# Reading a minibinder interface on MoaE

The binder covers a patch of archaeal MoaE, a molybdenum cofactor biosynthesis protein, where helices, strands and loops present a mix of aromatic, aliphatic and charged side chains. The binder is a 67-residue miniprotein that faces this surface with two helices. All structures and binding changes here come from computer prediction, not from laboratory measurement.

Target sequence: MIKIQREDFDVGGLHASLKTRGSGCVVTFVGTVRDTSDGRPVSRMSIEVYEGMARAQLEAIAGEAADKFGVDRVEVVHRYGDLEVGDNIVFIGVSAGHRDQGFEACRYMIDELKKRVPIWKREYTPDGVVWVEGDRREQGPG

Starting binder: SKMSFPEMLIDTLNELLKPINAIIRIAKSGLSTAEKIRKVLENLNKIKIITKSFIDYAKIELRKAEQ

A model of the two together, with the target as the first chain:
Amino acid sequence: MIKIQREDFDVGGLHASLKTRGSGCVVTFVGTVRDTSDGRPVSRMSIEVYEGMARAQLEAIAGEAADKFGVDRVEVVHRYGDLEVGDNIVFIGVSAGHRDQGFEACRYMIDELKKRVPIWKREYTPDGVVWVEGDRREQGPG
Amino acid sequence: SKMSFPEMLIDTLNELLKPINAIIRIAKSGLSTAEKIRKVLENLNKIKIITKSFIDYAKIELRKAEQ
């Protein structure tokens, strides 16, 4: 299931929906708004999305992860609009037969989302607004 | 439920009109040169992101059609 929405989502409900009788693991990632970015304090965030293409790309990414790693279920919810520190941004979850499949699939989907999904962020600091300019680039840890 | 390639192409062109029209309005505005450049760069970045995503999508659709 893929959703692109302004509203928050129920992490526990999404996690539960991934379970199947044949799956041996559930692997989930939840992106949240941090109070710092690139050494700057962040007070809040605004996210814009091209929803039509974002849906198409997330569907493609989910299909690729299933083909490459053999997942049983996929859940993706991505938010847009105005977010506060600590708010959920994105849920990516997979269920699979074994943990290696689950971790590899989830990591693949996170990395491909950052590369391909048409999202742009505005970060607000006490001193002003910082745009995330250029392509969404894969960041190091954290 | 899924958009066809021609529907996605038209939809993407319509989405690109938003930052393009914003650039035209900025060019005609009374903003300072520095403000115009900053706002134009922001909208050019949106155009770049949308275009890249469509190219990725189109390459996937081409492979499907050639199978």

Each design mutates the parent, meaning the best binder so far, and is compared with it. Mutations are always in the binder.

## Design 1: T12H+E42S

T12, in helix 1, lies against target Y50 and hydrogen-bonds to it. E42, in helix 2, forms a salt bridge with target R122 and touches W131. Is T12H+E42S predicted to bind more tightly than the parent?

No, far less tightly. The model cannot place the binder reliably, so the new contacts are unknown. Histidine may crowd the tyrosine, and serine cannot form the salt bridge, but either change could be responsible.

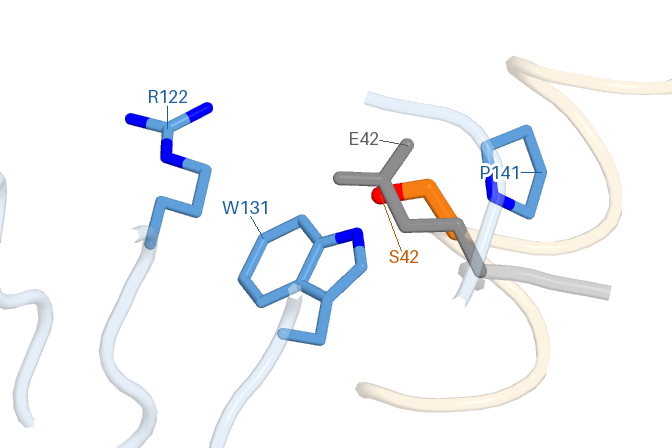
E42S near target R122, W131 and P141, with the old side chain gray, the new one orange and target residues blue. In every panel, a dashed line is a polar contact in that particular model; the text goes by what most predictions agree on, which may be fewer bonds.

## Design 2: D11S+A22E

In helix 1, D11 rests against target Y50 and hydrogen-bonds to it, while A22 has no lasting target contact. If D11S+A22E were made, would you expect a stronger or weaker binder?

Stronger, by prediction, and it becomes the parent. S11 keeps the hydrogen bond without the packing, and E22 makes no lasting contact either. The contacts do not explain the gain, and neither mutation can be credited alone.

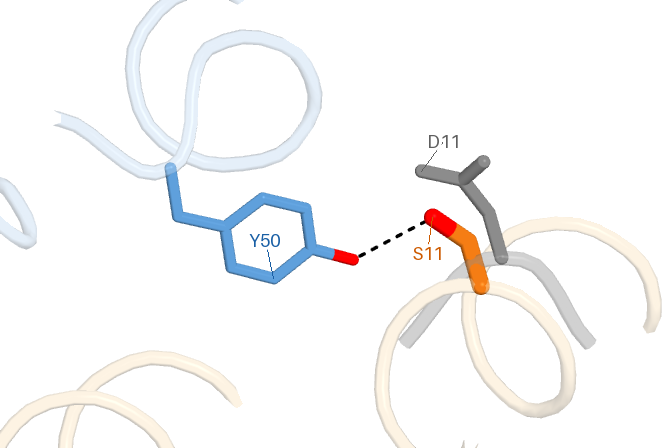
D11S beside target Y50.

## Design 3: E15L+I50M

E15, in helix 1, leans on target Y50. Binder I50, in helix 2, touches both target Y50 and W120. Is E15L+I50M predicted to bind more strongly?

No, it appears to bind much more weakly. L15 still meets the tyrosine, but binder M50 touches only W120. Branched isoleucine may fit between the rings better than flexible methionine, although losing the glutamate could also matter.

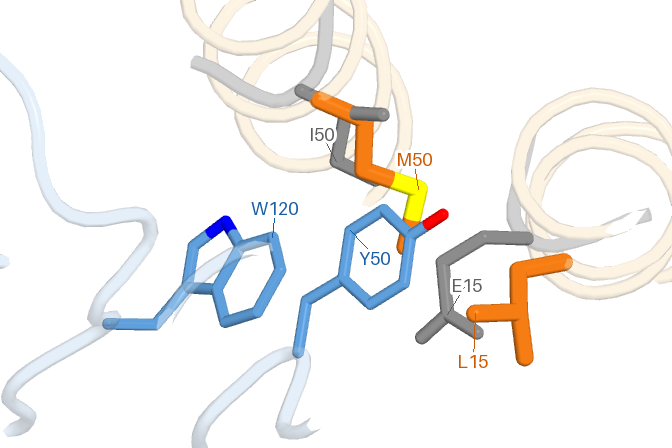
I50M and E15L with target Y50 and W120.

## Design 4: T12Q+I49K

T12 hydrogen-bonds to target Y50 and nestles against it. I49, in helix 2, sits on target P118 and W120. Is T12Q+I49K predicted to be better, worse or the same for binding?

Much worse, with no trustworthy binding arrangement. Lysine would bring a charge to a nonpolar patch, and glutamine may be too long for threonine's place. Their effects cannot be separated.

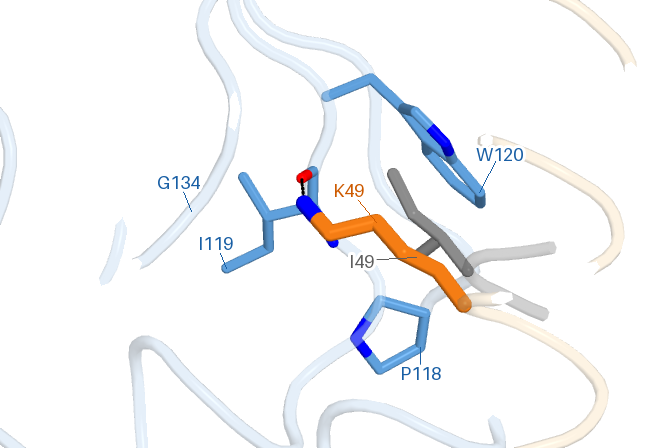
I49K near target P118, I119, W120 and G134.

## Design 5: D56N

Binder D56, in helix 2, only grazes target Q57, K115 and R116. Does D56N bind more tightly than the parent in the model?

Yes, more tightly, and the mutation is carried forward. N56 hydrogen-bonds to target Q57 and R116 and lies against R116, while binder K52 loses its hydrogen bond to the target K115 backbone. Unlike aspartate, the neutral amide can donate as well as accept hydrogen bonds, which probably suits this polar site.

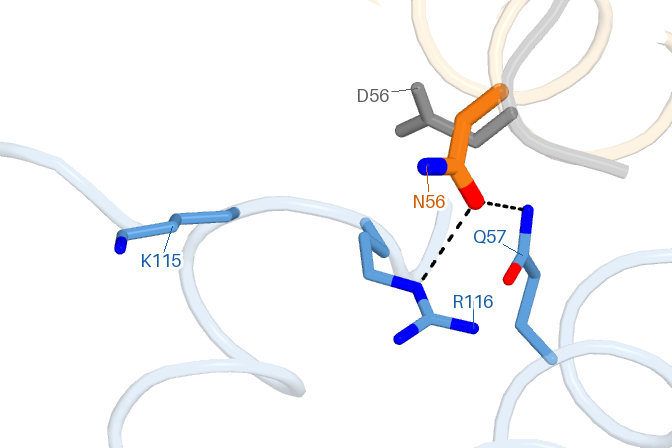
D56N with target Q57, K115 and R116.

## Design 6: S11D+K52I

S11 hydrogen-bonds to target Y50, and K52, in helix 2, just brushes target E133. Would you expect S11D+K52I to make a stronger or weaker binder?

Weaker, the model predicts. D11 keeps the hydrogen bond and adds packing, while I52 skims target K115. Binder I49 loses touch with target E133, and binder S53 and N56 each lose a hydrogen bond to target Q57. These losses along helix 2 suggest K52I, though this pair alone cannot prove it.

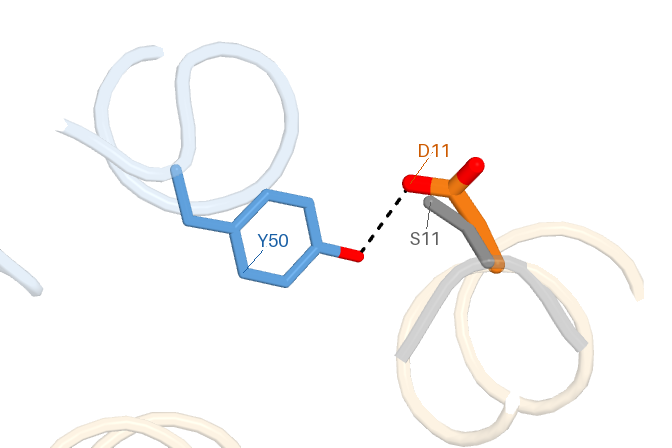
S11D beside target Y50.

## Design 7: M8F+I49P

M8, in helix 1, lies over target G52 and M53. I49 contacts target P118, W120 and E133. Is M8F+I49P predicted to bind more strongly?

No, it appears far weaker, and the model finds no dependable placement. Proline tends to disrupt a helix, and a rigid phenyl ring may not fit where methionine does. Either could account for the drop.

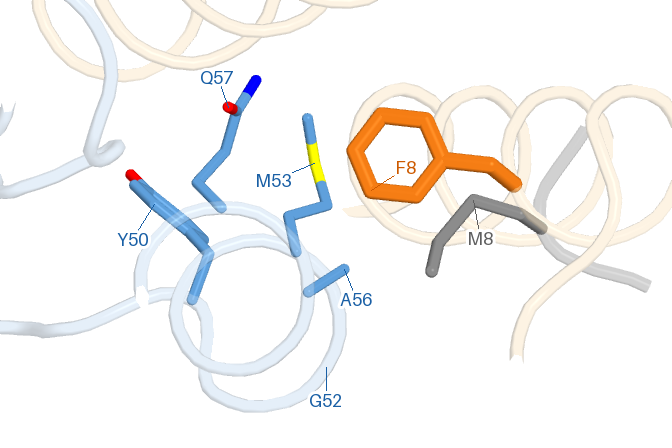
M8F near target Y50, G52, M53, A56 and Q57.

## Design 8: S11R+K52H

S11 makes its hydrogen bond to target Y50, while K52 has only marginal contact with target E133. Is predicted binding better, worse or the same with S11R+K52H?

Worse. R11 hardly reaches the tyrosine, and H52 hydrogen-bonds to the target K115 backbone. Arginine may be too long to make the short-range bond to Y50, but the histidine could share the blame despite its new contact.

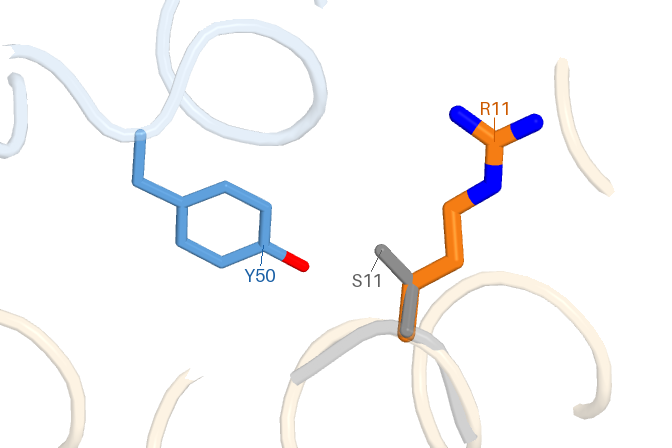
S11R beside target Y50.

## Design 9: E15K

E15 rests against target Y50. Is E15K expected to bind more tightly than the parent?

No, less tightly. K15 still touches the tyrosine, though binder I49 loses contact with target E133. The local contacts offer no explanation; the reversed charge may be unfavorable here.

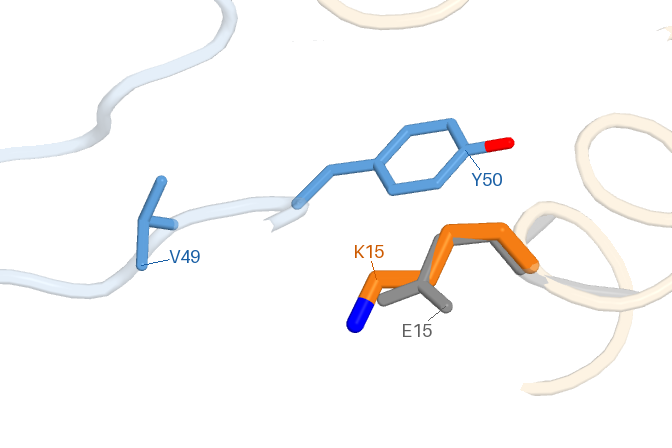
E15K with target V49 and Y50.

## Design 10: N56R

N56 hydrogen-bonds to target Q57 and R116 and lies alongside R116. If N56R were made, would you predict stronger or weaker binding?

Weaker. R56 still touches target R116, but the hydrogen bonds are gone and the positive charges sit close together. Binder I49 also loses contact with target E133. Repulsion and the lost bonding are the likely causes.

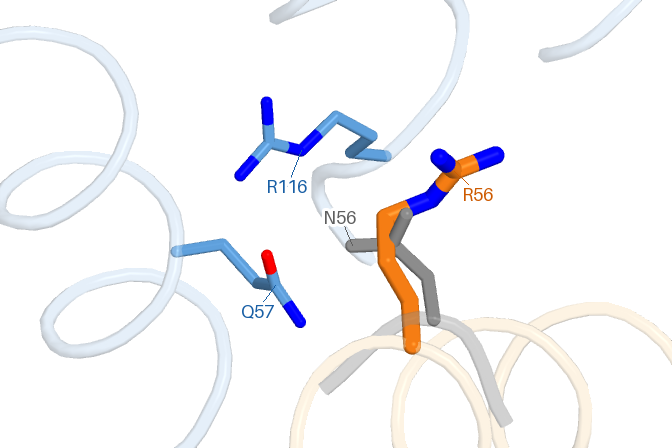
N56R with target Q57 and R116.

## Design 11: N56S

The parent's N56 links target Q57 and R116 through hydrogen bonds. Is N56S predicted to bind more strongly?

No, it appears comparable, so the parent stays. S56 keeps only the bond to target Q57. This suggests that a neutral partner for the glutamine is enough and that contact with R116 is dispensable.

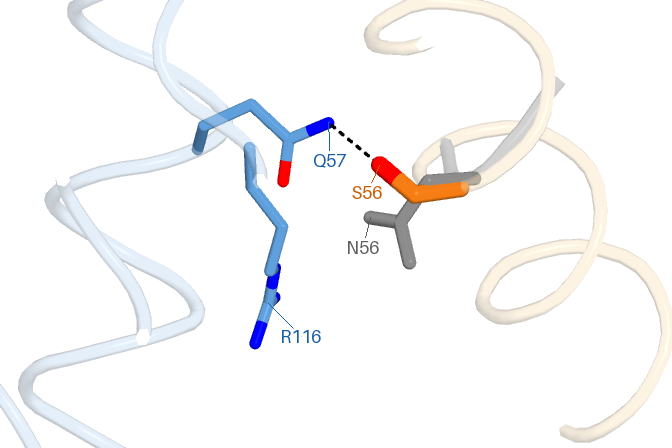
N56S with target Q57 and R116.

## Design 12: E15D+Y57L

E15 touches target Y50, and binder Y57, in helix 2, covers target M53 and A56. Is E15D+Y57L better, worse or the same for predicted binding?

Worse, and the binder shifts. D15 still meets target Y50, while L57 contacts target A56 and Q57 but not M53. Binder M3, T12 and E42 gain contacts with target G52, M53 and W120, respectively, yet S11 and T12 lose their hydrogen bonds to Y50. Either smaller side chain may let the binder slip out of position.

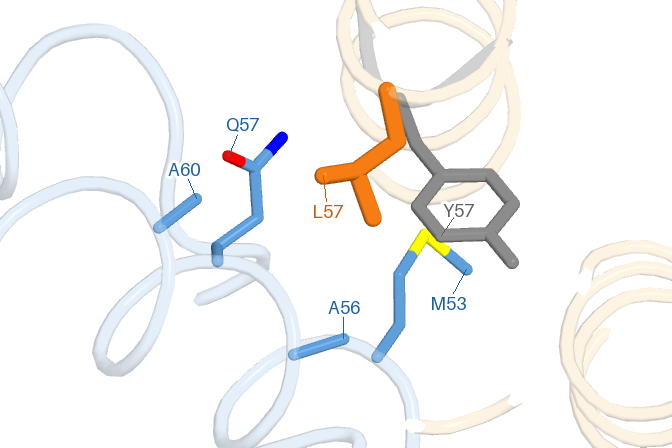
Y57L near target M53, A56, Q57 and A60.

## Design 13: S11D

S11 hydrogen-bonds to target Y50. Does S11D alone bind more tightly than the parent in the model?

No, about as tightly, and it is not kept. D11 retains the bond and adds packing, while binder E42 comes near the like-charged target E48. Either short polar residue seems to serve. This points to K52I as the liability in design 6 and leaves the gain in design 2 unexplained.

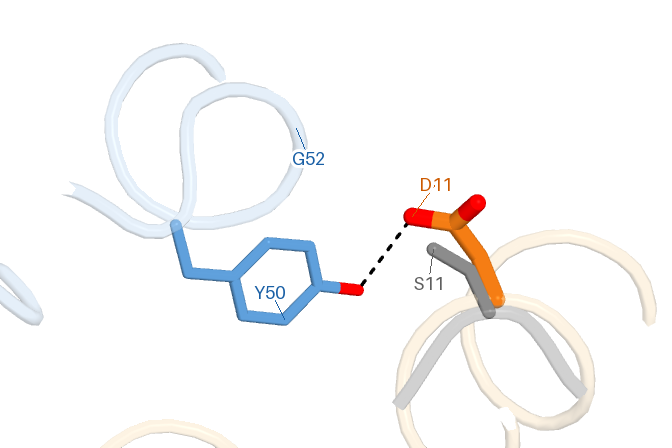
S11D with target Y50 and G52.

## Design 14: I50K+K52F

Binder I50 touches target Y50 and W120, while K52 grazes target E133. Would you expect I50K+K52F to bind more strongly or more weakly?

Far more weakly, by prediction. Binder K50 still reaches both rings, and F52 has no lasting target contact. Holding a charge between the aromatic residues is probably costly, though losing K52 may contribute too.

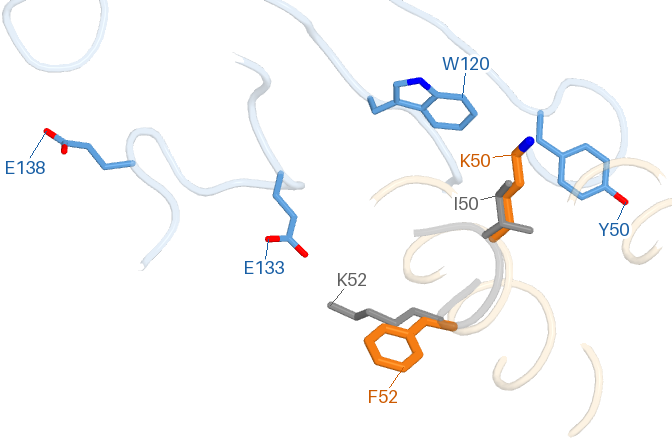
I50K and K52F with target Y50, W120, E133 and E138.

## Design 15: K46L

K46, in helix 2, forms a salt bridge with target E48 and lies across W120 and W131. Is K46L predicted to bind more strongly?

No, it appears comparable, and the parent is unchanged. L46 gives up the salt bridge but touches both tryptophans. The bridge seems dispensable, perhaps because leucine's nonpolar contact makes up for it.

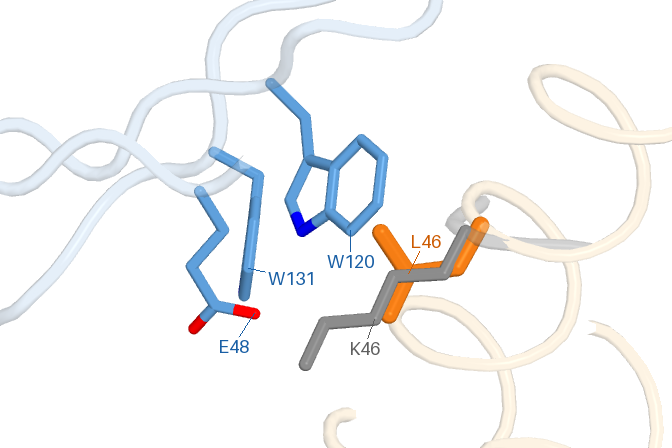
K46L with target E48, W120 and W131.

## Design 16: K46E

The parent's K46 pairs with target E48 and touches W120 and W131. Is K46E predicted to be better, worse or the same for binding?

About the same, so lysine stays. E46 sits near the like-charged target E48, but forms a salt bridge with R122 and both touches and hydrogen-bonds to W120. With opposite target charges nearby, either sign can apparently find a partner.

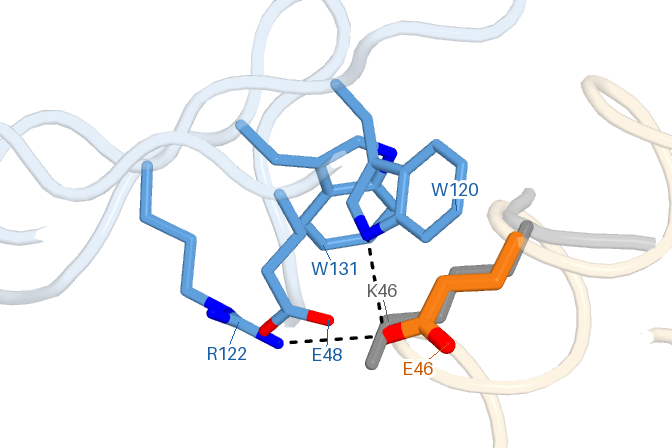
K46E with target E48, W120, R122 and W131.

## The best design and what the target wants

The best binder is design 5, which carries D11S+A22E+D56N. Its modelled interface is confident, and it is predicted to bind far better than the starting binder.

Final sequence: SKMSFPEMLISTLNELLKPINEIIRIAKSGLSTAEKIRKVLENLNKIKIITKSFINYAKIELRKAEQ

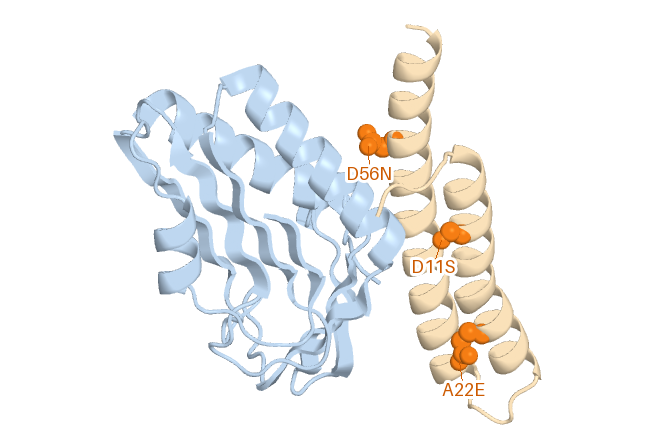
The final complex, with the target pale blue, the binder pale orange and side chains that differ from the start as orange spheres.

The predictions favor surrounding target Y50 with short polar groups: threonine at binder position 12 and serine or aspartate at 11. Glutamate is preferred at 15, where lysine alone weakens predicted binding.

They also favor nonpolar cover, with binder I49 and I50 on target P118, W120 and Y50, and binder M8, F54 and Y57 around target M53. Binder E42 pairs with target R122, and binder K48 with target E138. Every design that replaces M8, T12, E42, I49, I50, K52 or Y57 fares worse, but always with a second mutation, so their individual importance is uncertain. F54, K48 and the hydrogen-bonding S53 are untested.

The clearest preference is at binder position 56, where a small, neutral side chain, asparagine or serine, can hydrogen-bond to target Q57. Position 46 is permissive: lysine, leucine and glutamate all touch target W120 and fare alike.

The predictions argue against arginine facing target R116 and a positive charge at binder position 15. More tentatively, they discourage lysine at 49 or 50, proline within helix 2, longer side chains at 11 or 12, and nonpolar replacements for K52.